A nanobody against a Pseudomonadota OST-HTH/LOTUS domain

A glutamate projects from a helix of the target, an OST-HTH/LOTUS domain-containing protein from Pseudomonadota, with small and nonpolar side chains on one side of it and polar ones on the other. The binder is a nanobody (VHH) modelled against this patch. All structures and binding outcomes described here come from computation, and none is a measurement.

Target sequence: MRGWLSSNTTDTKPPFPANFLLAALEQSSDEAGWAQLGTFGSYLTKLQPDFDSRLYGYKKLSDLVKAKTELFLTEERLAPGSTLKVLYLRAKQ

Starting nanobody: QVQLVESGGGLVQAEGSLRLSCLVSGDVDIILSMGWYRQAPGKQREFVARIFFNGSLRYADSVRGRFTISKDNSKKTLYLQMGSLQPEDTAVYYCRLRNLPSYWGQGTQVTVSS

Residues are numbered sequentially along each chain, not by an antibody scheme. The glutamate is the target's E26, and a second one, E31, lies in a nearby loop. Each mutant is made from the incumbent, the best design so far, and compared with it.

1. The replacement S33→H changes a CDR1 serine that rests against the target's E26 and hydrogen-bonds to it. The mutant is predicted to bind more weakly and is dropped. The model cannot place it reliably, so its contacts are unknown. An imidazole ring may be too large for a space where a small hydroxyl meets the carboxylate.

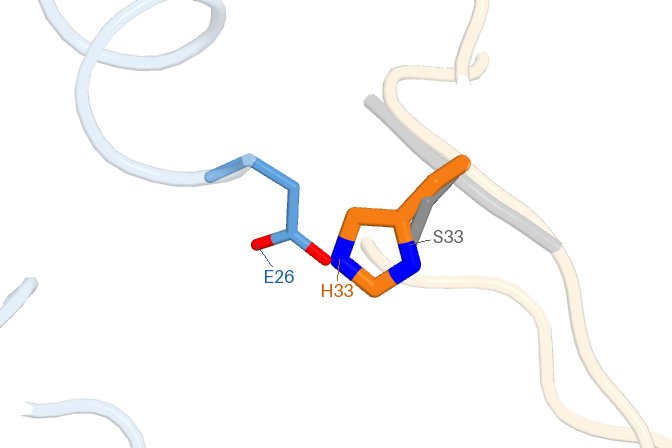
S33→H overlaid on the earlier pose beside E26, with the old side chain gray, the new one orange and target residues blue. In every panel, a dashed line is a polar contact in that particular model; the text counts only contacts that most of the models share.

2. In CDR2, R50→E replaces an arginine that forms salt bridges with the target's E26 and E31. The modelled interaction gets weaker, and R50 stays. No dependable pose emerges, but a likely cause is the loss of a positive charge between two carboxylates, made worse by the arrival of a third.

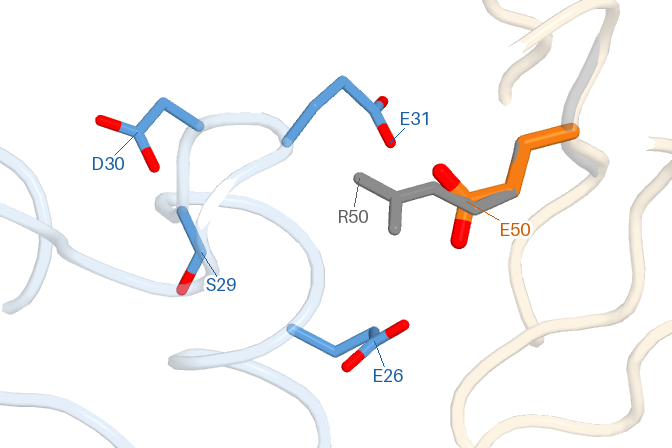
R50→E on the earlier pose, with target residues E26, S29, D30 and E31.

3. This mutant combines I30→S in CDR1 with F52→S in CDR2. The isoleucine lies against the target's N19, and the phenylalanine against E26 and Q27. The pair is expected to make a weaker binder and is set aside. Its position on the target is uncertain. Both serines give up nonpolar surface, and the cost cannot be divided between them.

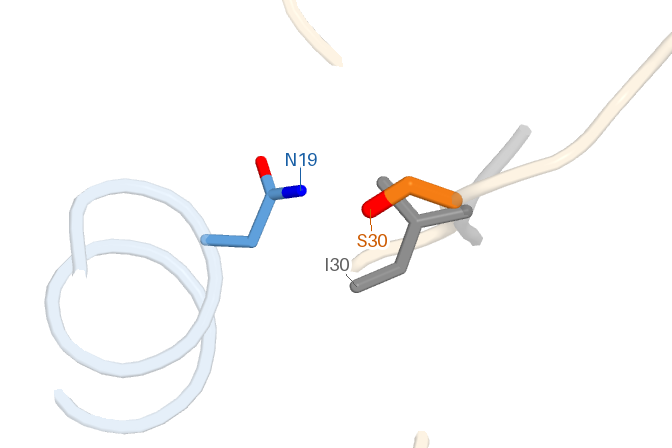
I30→S on the earlier pose, next to the target's N19.

4. S56→L puts leucine in place of a CDR2 serine that only grazes the target's Q27. Predicted binding is worse, so the serine remains. The model settles on no clear arrangement. A branched hydrocarbon may be a poor neighbor for the glutamine's amide, with which it cannot form hydrogen bonds.

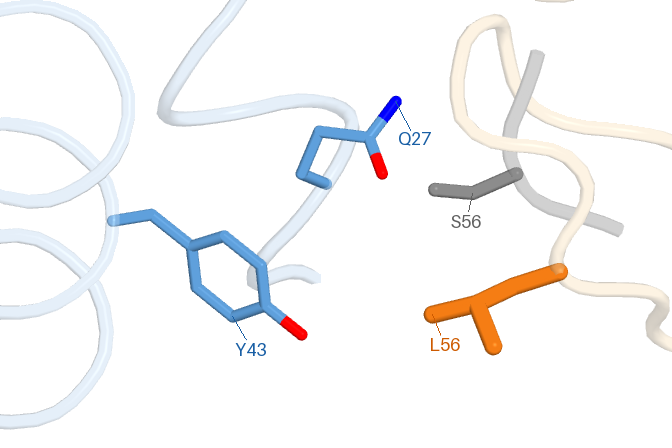
S56→L with the target's Q27 and Y43.

5. F52→H, made alone, exchanges the ring that covers the target's E26 and Q27 for a smaller, more polar one. The mutant is predicted to bind worse and is not kept. Without a trustworthy pose the reason is an inference: the broad nonpolar face of phenylalanine probably suits the methylene groups of those two side chains better than histidine does.

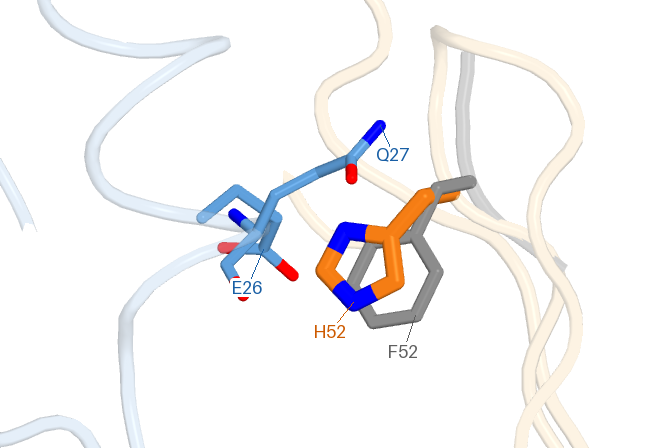
F52→H overlaid on the earlier pose, with target residues E26 and Q27.

6. Two CDR3 replacements come together, R96→E and L100→F. The arginine has no lasting contact with the target, while the leucine leans on its L22. The modelled interaction weakens, and both are discarded. The complex is too uncertain to read. Added negative charge near an acidic site or an ill-fitting ring could each be responsible.

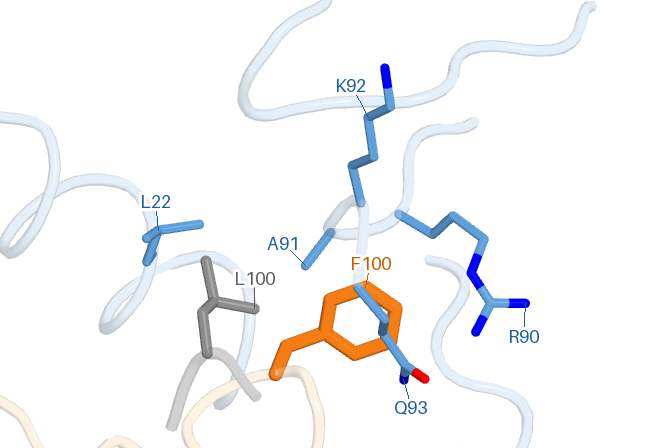
L100→F on the earlier pose, among target residues L22, R90, A91, K92 and Q93.

7. R96→N changes the same noncontacting arginine by itself, this time to a neutral amide. A weaker binder is expected, and the incumbent stands. The mutant has no well-defined pose, and the contacts do not explain the loss. R96 might support the CDR3 loop or supply useful positive charge from a distance.

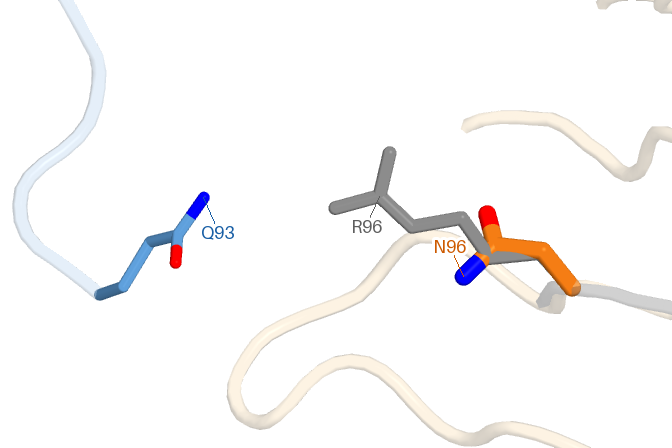
R96→N on the earlier pose, with the target's Q93.

8. With S56→Y, the serine at the edge of the target's Q27 becomes a large aromatic residue. This mutant is predicted to bind more weakly and is left behind. Its placement is unreliable. Tyrosine retains a hydroxyl yet fails as leucine does, which suggests that bulky, largely nonpolar side chains fit poorly here.

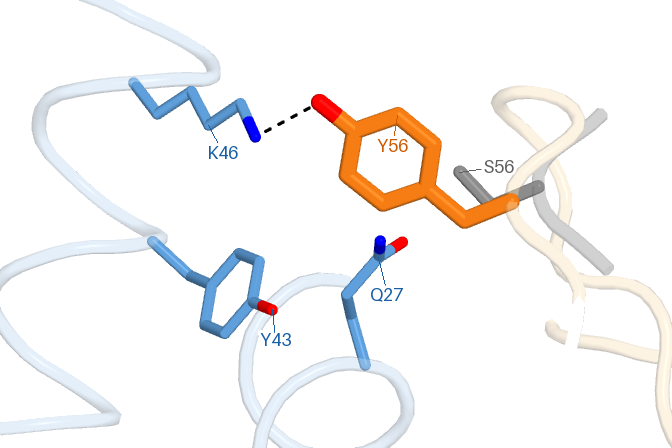
S56→Y with target residues Q27, Y43 and K46.

9. L32→P in CDR1 is paired with F52→H. The leucine spans the target's L22, A23 and E26, and the phenylalanine adjoins E26 and Q27. The pair is predicted to bind worse and is dropped. No convincing complex is found. Proline could shrink the contact and distort the loop, but the histidine is unfavorable alone, so the proline's own effect is unknown.

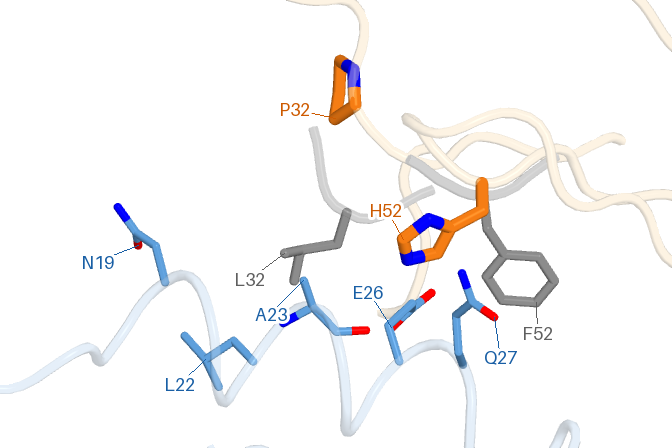
L32→P and F52→H on the earlier pose, with target residues N19, L22, A23, E26 and Q27.

10. The next mutant carries F52→N and L100→W, altering the ring over the target's E26 and Q27 and the leucine against its L22. The modelled interaction gets weaker, and neither is adopted. The binding geometry is unresolved. Asparagine continues a pattern in which smaller, more polar residues at 52 accompany a loss, though the bulky tryptophan may contribute too.

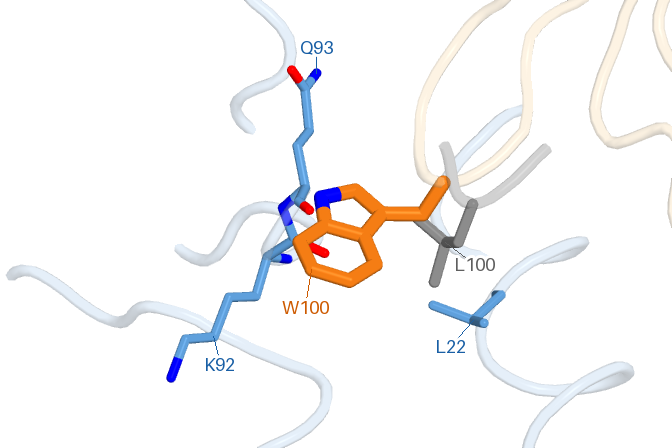
L100→W on the earlier pose, with the target's L22, K92 and Q93.

11. R50→Y substitutes a neutral aromatic residue for the arginine bridging the target's E26 and E31. The result is expected to be a weaker binder, so the starting design is still the incumbent. The model again offers no firm pose. Since a neutral residue fails as well as an acidic one, the arginine's charge and reach probably matter in themselves.

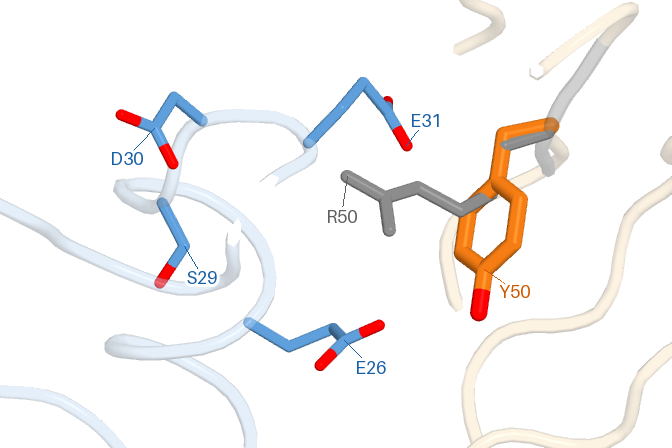
R50→Y on the earlier pose, with target residues E26, S29, D30 and E31.

12. S56→D gives a carboxylate to the position that brushes the target's Q27. The mutant is predicted to bind more tightly and becomes the incumbent. D56 hydrogen-bonds to Q27 and forms a salt bridge with the target's K46, although the binder's R50 loses its bridge to E26. Unlike leucine and tyrosine, aspartate is short and charged, which seems to suit these polar neighbors.

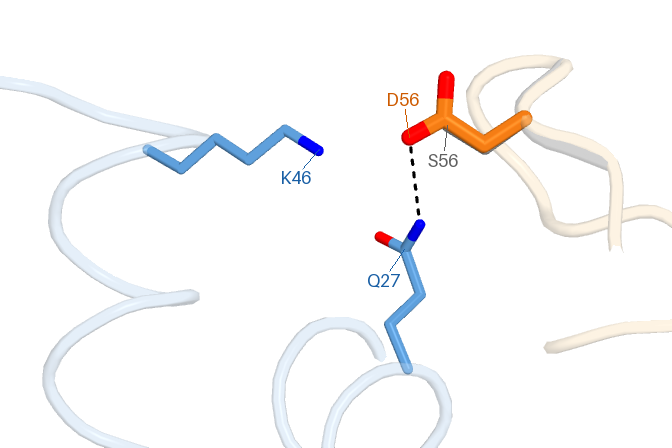
S56→D with the target's Q27 and K46, the old binder overlaid on the new pose.

13. D29→G in CDR1 and F53→L in CDR2 are introduced together. The aspartate just reaches the target's R2, while the phenylalanine sits against L5, A23 and L47. Predicted binding is worse, and both are rejected. G29 makes no persistent contact and L53 merely skims A23, though the bridge from R50 to the target's E26 returns. Lost hydrophobic packing is a plausible cause, but the glycine may share the blame.

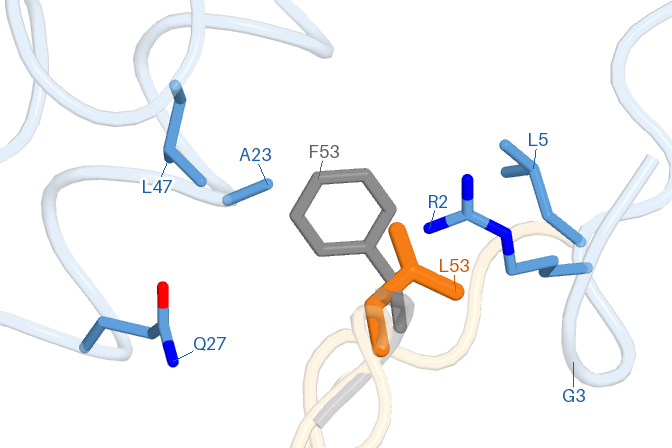
F53→L with target residues R2, G3, L5, A23, Q27 and L47.

14. I30→F enlarges the CDR1 side chain that lies on the target's N19. The modelled interaction gets stronger, and this mutant, which retains D56, takes over as incumbent. F30 covers both N19 and A23, and the binder's R50 regains its salt bridge with E26. Alanine leaves room on a helix surface, and the ring probably gains by filling it.

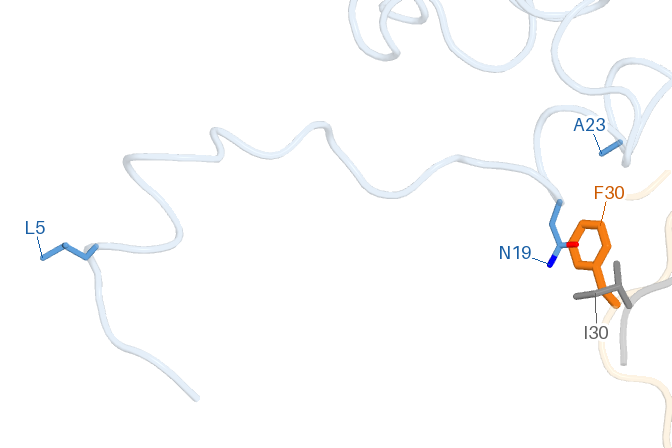
I30→F with the target's L5, N19 and A23.

15. N54→F in CDR2 is combined with N99→S in CDR3. N54 hydrogen-bonds to the target's Q27 and touches L47, whereas N99 has no regular partner. The mutant is expected to be a stronger binder, and both replacements are carried forward. F54 gives up the hydrogen bond and nestles against the target's F20, A23, A24 and L47, while S99 stays out of contact. The binder's D56 now also rests on Q27 but loses its bridge to K46. Covering the hydrophobic patch is the likeliest source of the gain, although F54 is never tested alone.

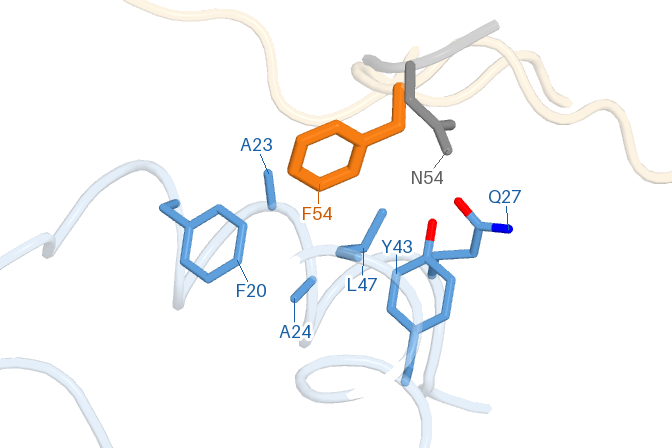
N54→F with target residues F20, A23, A24, Q27, Y43 and L47.

16. R58→S shortens a CDR2 arginine that, in the incumbent, hydrogen-bonds to the backbone of the target's Q27 and S29 and forms a salt bridge with E31. The mutant is predicted to bind far more weakly and is discarded. S58 holds no stable contact, and two other links vanish: the hydrogen bond from the binder's Y37 to E31 and the bridge from R50 to E26. The arginine appears to steady the whole polar network around the target's loop.

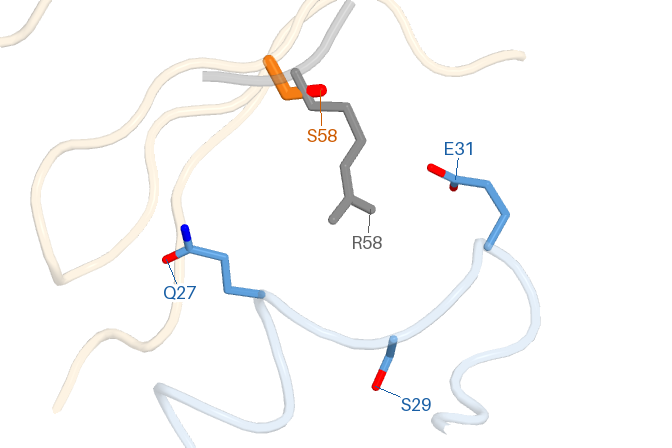
R58→S with the target's Q27, S29 and E31.

The best design overall is mutant 15, which differs from the start by I30→F, N54→F, S56→D and N99→S. It is predicted to bind far better than the starting nanobody, and its interface is modelled with confidence.

Final nanobody: QVQLVESGGGLVQAEGSLRLSCLVSGDVDFILSMGWYRQAPGKQREFVARIFFFGDLRYADSVRGRFTISKDNSKKTLYLQMGSLQPEDTAVYYCRLRSLPSYWGQGTQVTVSS

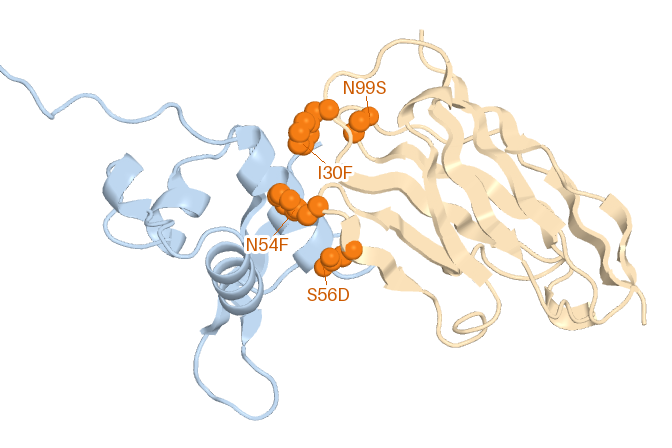
The whole final complex, with the target pale blue, the binder pale orange and the side chains that differ from the start as orange spheres.

The predictions favor a binder that answers the target's two glutamates with long, positive side chains. R50 pairs with both, R98 with E26, and R58 with E31 and the neighboring backbone. A small hydroxyl at binder position 33 and the framework's Y37 add hydrogen bonds to E26 and E31 respectively, and the framework's F47 lies against E31.

Along the target's helix, the predictions favor nonpolar cover: L32 beside phenylalanines at binder positions 30, 52, 53 and 54, with the support for 53 and 54 coming from paired replacements. All of these except F52 touch the target's A23, and F54 extends to F20, A24 and L47. Position 56 does best with a short acidic residue that can hydrogen-bond to the target's Q27.

The changes to avoid, on these predictions, are removing the arginine at 50, 58 or even the noncontacting 96, and placing histidine at 33, a smaller polar residue at 52, or a bulky hydrophobic one at 56. Proline at 32 and aromatic residues at 100 appear only in unfavorable pairs, so the case against them is less certain.